# A minibinder against adenosylcobinamide kinase, step by step

The target is adenosylcobinamide kinase from Bacteroidota.

Target sequence: MPFYLFPLIFNYMAIIHCITGGQRSGKSSYAQQLALQASSSPHYIATARVWDAEFEQRISRHKTDRDHRWTNHEIEIHISSAPIHNSVAVLDCITLWLTNIFTDCAYSADDTLAIAKQEWNTFVEIPAEIFVVTNEIGMGTHAETQIGRTFTDIQGWMNQYIATHAQTVTCMISGIPLQLK

The starting design is a minibinder of 63 residues with three helices. Modeling finds no reliable placement for it on the target.

Starting sequence: MTQEELMERMLRIAKRGGPGMAFILLVTVDDLIEPFFDDEEELEAFQAEFRRRFEEWERRARQ

Predicted complex (target, then binder):
């Protein structure tokens, strides 16, 4: 592999493409579409916490509609453990990932941000092309509780942090991608 | 799984985590549960019903 390694040298860190938007904006489908354009064998990192074995199996059966090109990983907290070196991946999603950390930190904003940023900093050291799905929950939703308001802030702060590492940032509006960076 | 079975499991999680977790579930899991619904209106009705049931449970728990 002669000089096709130059992007990989430039990618001793991850290449991050951030896809954000509101509920039902098409974020996940768009991220998956981009990953399939970039690789014939992409990885999918789901951050949803397992609720119980029966429920997970039912959710997984719906996920198997995703074709056999995908290698699926379920990682609740330590996304930097994903075996995606020199690969293309979708991380879906930052929001659910943050809820896992937030819950584990007994809803402490400072502890959640510290852990999330530390894990993110290690994650972006992986030489991979990663399509990262997140949410803009503060733009159309008003939390009624202090915990909900605190989480909305964490999501917004973490989105800003991720965006500074991203090579591209795309906001999905009604299924239409709007590239912001 | 049926939509009612999904409702029951989401309520179980919210009851353990309280209203903060109920809010987080409402705003974050739509991509995960979307395949159980034929359209956006059905999903929105489900989410509204989840909120109503959790608030009713919460009211009873405070009495």
């Amino acid at each position: 592999m002669p000089f096709y390694l130059f992007p990989l040298i430039f990618n001793y860190m991850a290449i991050i493409h951030c896809i954000t938007g509101g509920q039902r904006s098409g974020k996940s489908s768009y991220a998956q579409q981009l990953a399939l354009q970039a690789s014939s064998s992409p990885h999918y990192i789901a951050t949803a916490r397992v609720w119980d074995a029966e429920f997970e199996q039912r959710i997984s059966r719906h996920k198997t509609d995703r074709d056999h090109r995908w290698t699926n990983h379920e990682i609740e907290i330590h996304i930097s453990s994903a075996p995606i070196h020199n690969s293309v991946a979708v991380l879906d999603c930052i929001t659910l990932w943050l809820t896992n950390i937030f819950t584990d930190c007994a809803y402490s904003a400072d502890d959640t941000l510290a852990i999330a940023k530390q894990e993110w900093n290690t994650f972006v050291e992986i030489p991979a092309e990663i399509f990262v799905v997140t949410n803009e929950i503060g733009m159309g939703t008003h939390a009624e509780t202090q915990i909900g308001r605190t989480f909305t802030d964490i999501q917004g702060w973490m989105n800003q942090y991720i965006a500074t590492h991203a090579q591209t940032v795309t906001c999905m509006i009604s299924g239409i991608p709007l590239q912001l960076k | 799984m049926t939509q009612e079975e999904l409702m029951e499991r989401m309520l179980r999680i919210a009851k353990r985590g309280g209203p903060g977790m109920a809010f987080i579930l409402l705003v974050t899991v739509d991509d995960l549960i979307e395949p159980f619904f034929d359209d956006e209106e059905e999903l929105e009705a489900f989410q509204a019903e989840f909120r109503r049931r959790f608030e009713e449970w919460e009211r009873r728990a405070r009495q």

All structures here are computed, and every effect on binding is a prediction drawn from them, with nothing measured. Each step makes a variant of the best design so far, the incumbent, and ranks the two against each other.

## 1. I13→R

The replacement puts a long, positively charged side chain on binder helix 1. Without a settled starting pose, I13 has no contacts to assign.

I13→R is a large predicted gain for binding. The binder now has a defined placement, with R13 just grazing target W51. Arginine can lie against an aromatic ring while keeping its charge in water, which may suit this site better than isoleucine does, though so light a contact hardly explains the size of the effect. The variant becomes the incumbent.

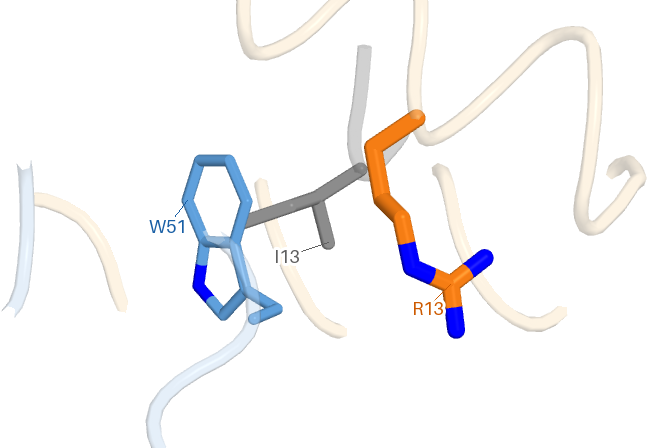
I13→R beside target W51, with the old side chain gray, the new one orange and target residues blue. In every panel, a dashed line is a polar contact in that particular model; only those that persist from model to model count as bonds in the text.

## 2. D31→E and P35→L

Both replacements are on binder helix 2. D31 rests against target L96, and P35 only brushes target R58.

After D31→E and P35→L, the binder is predicted to bind tighter. E31 hydrogen-bonds to target Q23 and N135 and lies against T95 and L96. L35 meets target I59 and H62 and has a backbone hydrogen bond with R58. Elsewhere, binder V27 reaches target M139 and binder D30 bonds to target Q23, while binder E5 comes near the like charge of target E54.

Glutamate's extra reach may help, as may exchanging a helix-disrupting proline for leucine, but their shares cannot be separated. Both are carried forward.

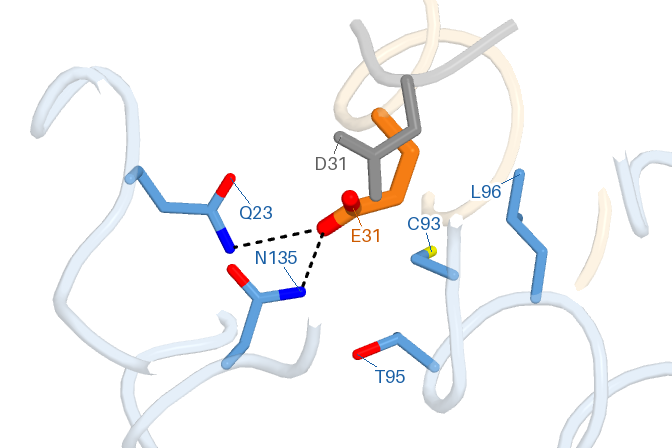
D31→E among target Q23, C93, T95, L96 and N135.

## 3. D39→S

Binder D39 sits in the loop between helices 2 and 3 and has no lasting contact with the target.

Model output for D39→S: essentially unaltered binding. S39 also stays clear of the target, which probably explains why the charge matters little. Binder F23, V27 and D30 lose contacts with target H142, M139 and R24, respectively, at no evident cost. The incumbent stays.

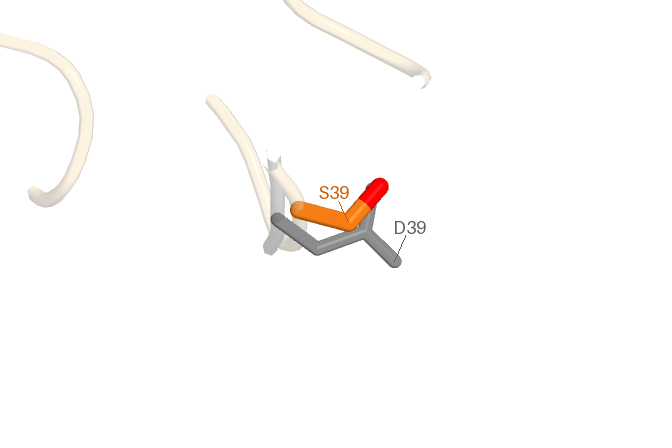
D39→S, with no target residue near enough to draw.

## 4. L25→W

Binder L25, on helix 2, lies against target W51. The replacement supplies a much larger, aromatic side chain.

Predicted outcome of L25→W: it strongly destabilizes the complex. The variant has no dependable pose, so its contacts cannot be read. A plausible reason is that a rigid indole does not fit the space leucine fills beside target W51. L25 is retained.

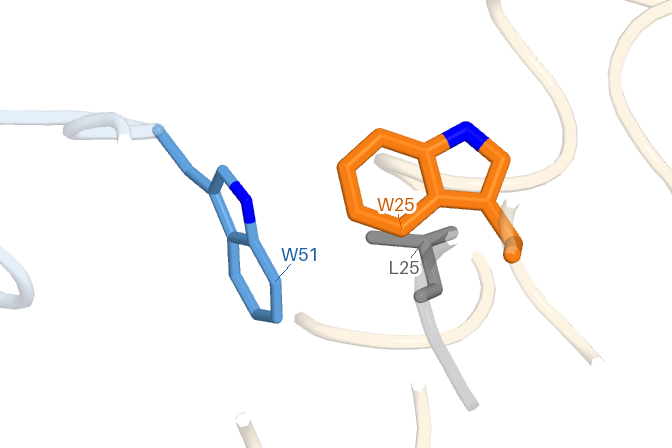
L25→W near target W51, with the variant laid onto the incumbent's pose.

## 5. L32→V

Binder L32, also on helix 2, nestles against target A48 and L96. Valine is likewise hydrophobic but has one carbon fewer.

L32→V is a large loss for modeled binding, and the binder no longer settles into a clear position. Valine probably falls short of this nonpolar patch, and its branching next to the backbone is less favorable in a helix. The incumbent keeps L32.

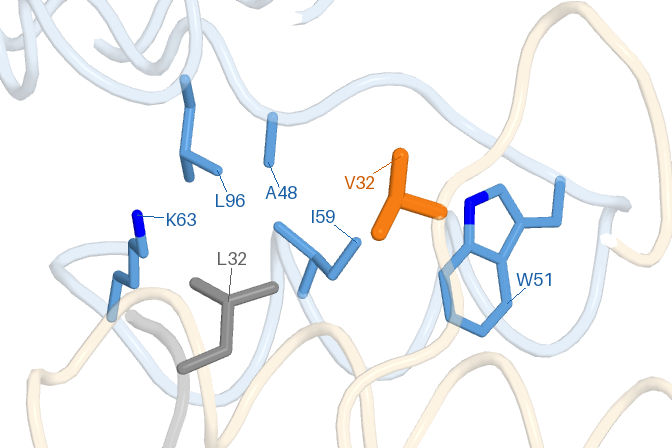
L32→V laid onto the incumbent's pose, among target A48, W51, I59, K63 and L96.

## 6. M21→I and R51→Q

Binder M21, on helix 2, has a backbone hydrogen bond with target Y107. Binder R51, on helix 3, hydrogen-bonds to target T141.

After M21→I and R51→Q, the binder is expected to bind far more loosely. I21 touches target Y107 without the hydrogen bond, and Q51 finds no steady partner. The pose shifts: binder F23 leaves target H142, I147 and F151 for T141 and A143, and binder P19 meets target T145. Losing the polar anchors may let the binder slide, although neither replacement can be blamed alone. Neither is kept.

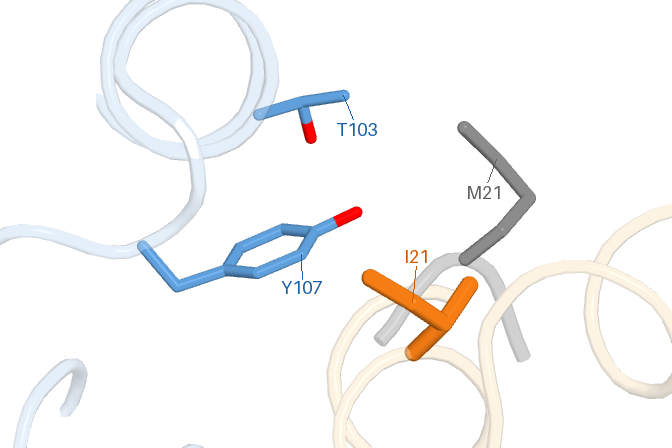
M21→I beside target T103 and Y107.

## 7. R51→S

This step changes only binder R51, the hydrogen-bond partner of target T141.

Model output for R51→S: impaired binding. S51 makes no persistent contact. Binder I24 and T28 pick up target F102 and L96, respectively, while binder D30 loses its backbone bond with target R24. Neither serine nor glutamine holds on to target T141, suggesting that arginine's reach is useful here. The incumbent is unchanged.

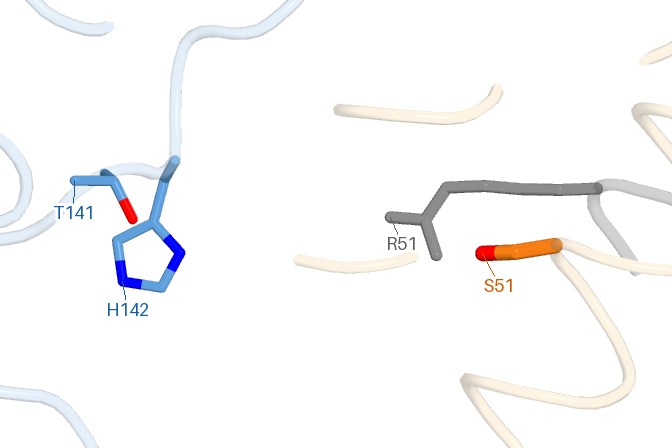
R51→S near target T141 and H142.

## 8. D30→P

Binder D30, on helix 2, hydrogen-bonds to target Q23 and engages target R24 through a salt bridge and a backbone hydrogen bond.

Computed outcome of D30→P: a much less stable complex. P30 merely leans on target Q23, and the pose moves. Binder V27 parts from target M139, binder E31 from target T95, and binder I33 from target R24. Proline removes the charge and lacks a backbone amide hydrogen, so it probably both breaks the polar links and distorts the helix. D30 stays.

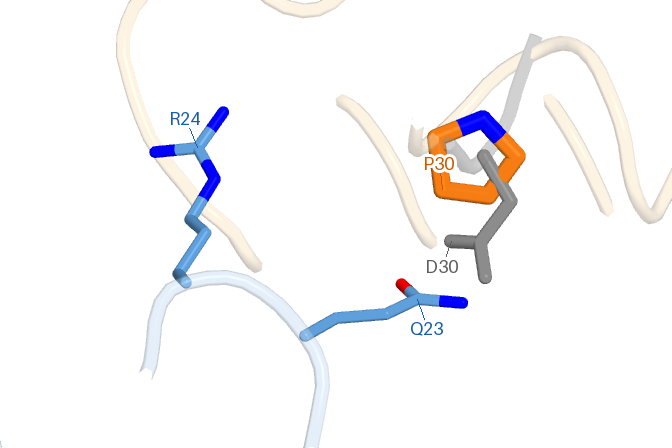
D30→P beside target Q23 and R24.

## 9. M1→Y

Binder M1, in the loop at the start of the chain, rests on target E54.

M1→Y is about neutral for predicted binding. Y1 keeps target E54, adds F55 and has a backbone hydrogen bond with R58. Binder L6 also meets target W51, and binder E34 gains a backbone bond with target H62. The added contacts bring no clear benefit, perhaps because pinning down a mobile chain end has its own cost. The replacement is not kept.

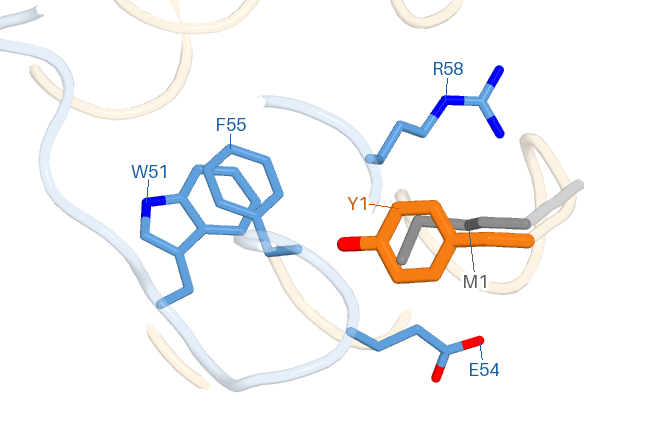
M1→Y among target W51, E54, F55 and R58.

## 10. L43→Y

Binder L43, on helix 3, makes only glancing contact with target R24.

After L43→Y, the binder is predicted to bind much as before. Y43 skims target Q23 instead. Binder L6 gains target W51 and binder T28 gains target L96, while binder V27 loses target M139 and binder D30 loses its backbone bond with target R24. The position seems too peripheral for a ring to add much. The incumbent stands.

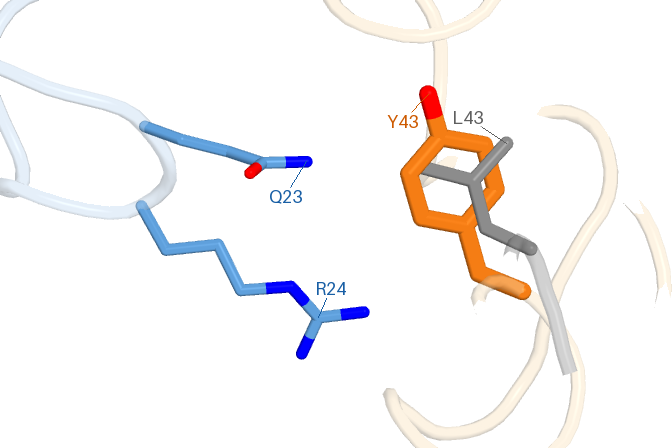
L43→Y near target Q23 and R24.

## 11. I33→S

Binder I33, on helix 2, presses against target R24. Serine is smaller and polar.

Model output for I33→S: improved binding. S33 scarcely reaches target R24, which also loses its backbone bond with binder D30 and its salt bridge with binder E40. Binder V27 leaves target M139, while binder L6 and T28 settle onto target W51 and L96, respectively.

Removing hydrophobic bulk beside a charged loop residue may let the helix seat more comfortably. The contacts alone do not explain the result, since the same ones were gained in step 10 without benefit. S33 joins the incumbent.

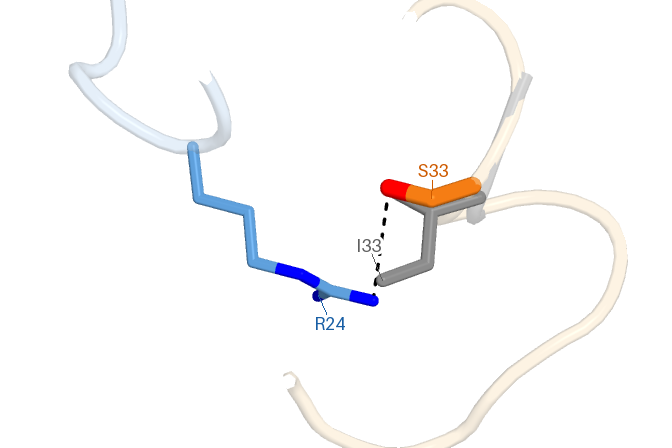
I33→S beside target R24.

## 12. M21→F

Binder M21, with its backbone hydrogen bond to target Y107, is now replaced on its own.

Predicted outcome of M21→F: it leaves the complex about as stable as before. F21 preserves the bond and adds packing against target T103. Binder R9 meets target D52, while binder L6 and T28 lose target W51. A bond made through the backbone can plausibly survive some changes of side chain, although it was absent from the isoleucine-bearing variant of step 6. M21 remains.

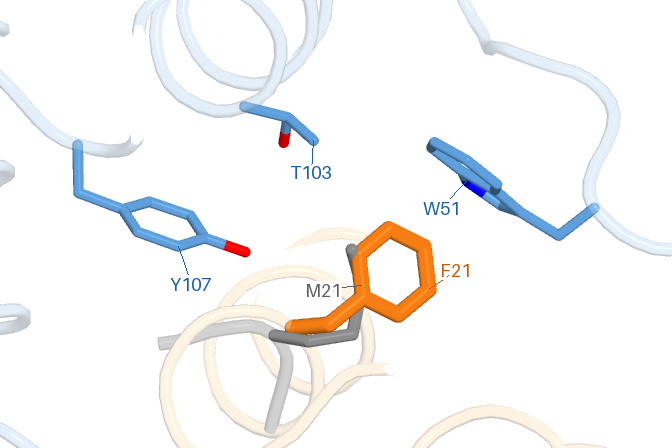
M21→F among target W51, T103 and Y107.

## 13. E40→L

Binder E40, on helix 3, is only in faint contact with target R24 in the current incumbent.

E40→L is binding-neutral in the model. L40 brushes target Q23 and R24. The salt bridge at this position disappeared in step 11, so there is probably little to lose by removing the charge, and leucine finds little to pack against. E40 stays.

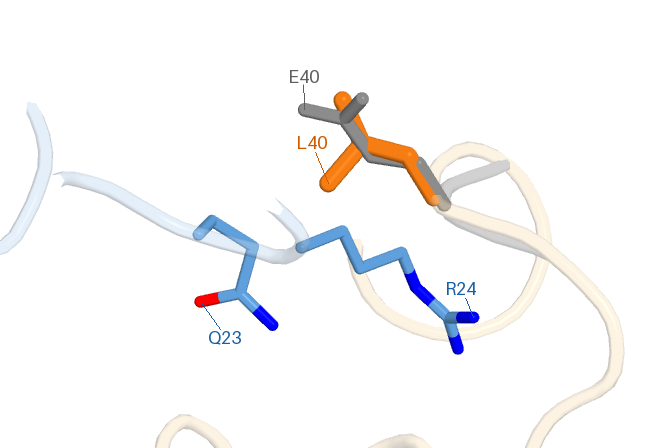
E40→L near target Q23 and R24.

## 14. R13→K

Binder R13, on helix 1, by now lies against target W51.

After R13→K, the binder is expected to bind about as well as before. K13 rests on the same ring, and binder V27 regains target M139. Taken with step 1, this suggests that a long, flexible, positively charged side chain suits the site, with no special need for arginine. The incumbent keeps R13.

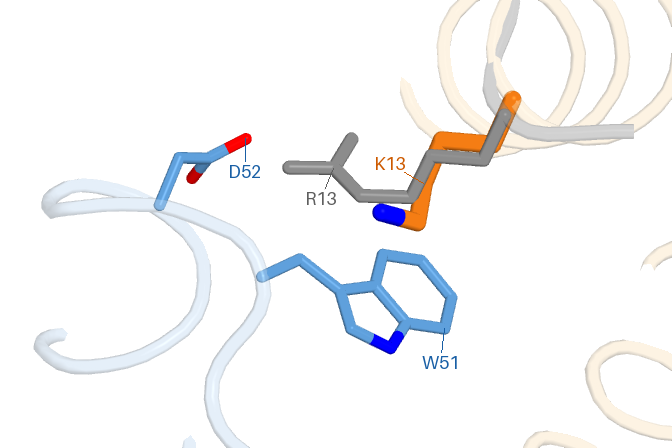
R13→K beside target W51 and D52.

## 15. E31→R and F36→E

Both positions belong to binder helix 2. E31 fits against target C93, T95 and L96 and hydrogen-bonds to N135. F36 lies against target F55 and R58.

Model output for E31→R with F36→E: severely impaired binding. R31 touches target L96 and N135 but lacks the hydrogen bond, and E36 only grazes target H62. Binder L6 loses target W51 and binder L35 loses its backbone bond with target R58, although binder E40 now leans on target R24.

Arginine may be too large or unsuitably charged for its niche, and glutamate is probably a poor substitute for aromatic packing. Either could dominate, and both are dropped.

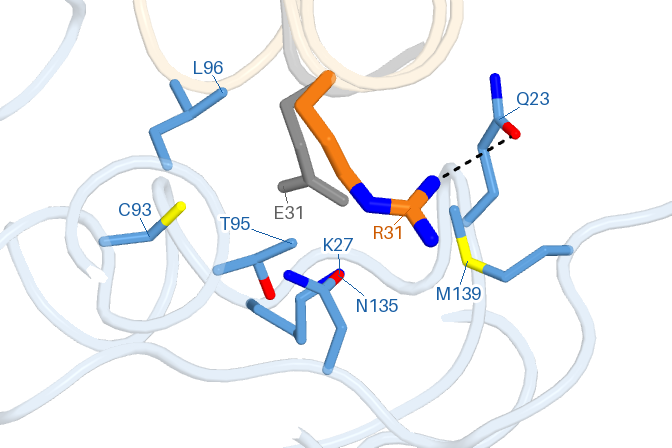
E31→R among target Q23, K27, C93, T95, L96, N135 and M139.

## 16. F37→N

Binder F37, in the loop after helix 2, has only marginal contact with target R24.

Computed outcome of F37→N: it destabilizes the complex. N37 has no steady target partner, and binder L6, L35 and F36 lose their packing against target W51, I59 and F55, respectively. The effect looks indirect: phenylalanine may brace the end of helix 2 and so hold its neighbors in place. F37 is retained.

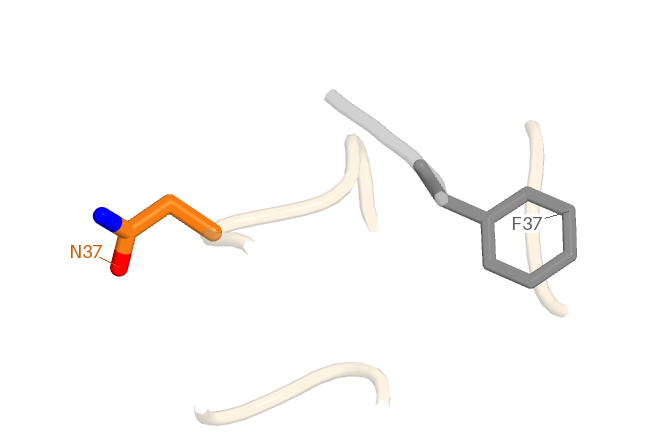
F37→N, with the old binder laid onto the new pose and no target residue near enough to draw.

## 17. E40→N

Binder E40, still just within reach of target R24, is exchanged for a shorter, uncharged amide.

E40→N is predicted to be roughly neutral for binding. N40 hydrogen-bonds to target R24, and binder R9 meets target D52. A bond at the rim probably gains little over bonding to water, consistent with glutamate, leucine and asparagine all ranking alike here. The incumbent stays.

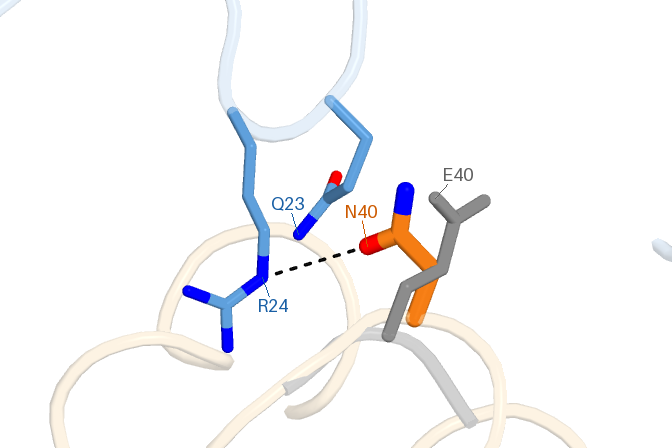
E40→N beside target Q23 and R24.

## The final design and what the target wants

The best design overall is the incumbent from step 11, carrying I13→R, D31→E, I33→S and P35→L. It ranks far above the start in predicted binding, and its interface is modeled with confidence.

Final sequence: MTQEELMERMLRRAKRGGPGMAFILLVTVDELSELFFDDEEELEAFQAEFRRRFEEWERRARQ

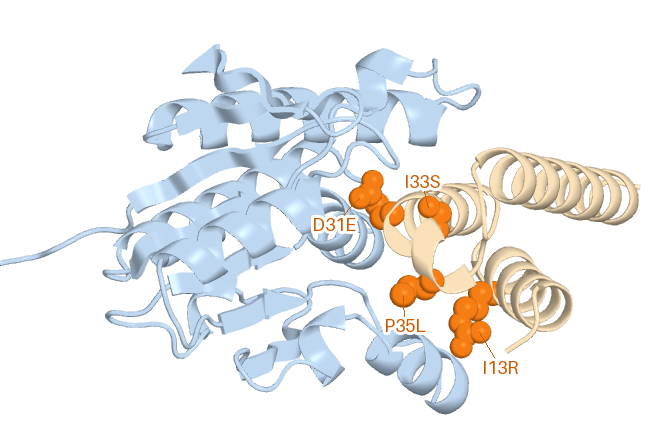
The whole final complex, with the target pale blue, the binder pale orange and side chains that differ from the start as orange spheres.

The predictions favor a largely hydrophobic face on binder helix 2. Binder L25 and T28 meet target W51, binder L32 covers target A48, F55 and L96, and binder L35 and F36 lie along the target helix bearing F55, R58 and I59. Toward the other end, binder F23 meets target I147, G148 and F151, and binder I24 and V27 meet target T99, though these three positions were never varied. Helix 1 adds L6, M10 and a long cationic residue at 13 around target W51, while binder R9 forms salt bridges with target D52 and E54.

Among the binder's polar positions, the favored designs have glutamate at 31 reaching target N135, tested only alongside other replacements, and a small serine at 33. They also preserve the backbone bond between position 21 and target Y107. Binder D30, F37 and R51 appear worth keeping even though they are not among the final design's main contacts. Positions 1, 39, 40 and 43 tolerate the replacements tried.

The predictions argue against tryptophan at binder position 25, a shorter side chain at 32, proline within helix 2, small polar residues at 37 or 51, and arginine at 31 combined with glutamate at 36. They favor an unbroken helix 2 with side chains sized to fit the surface around target W51, F55 and L96.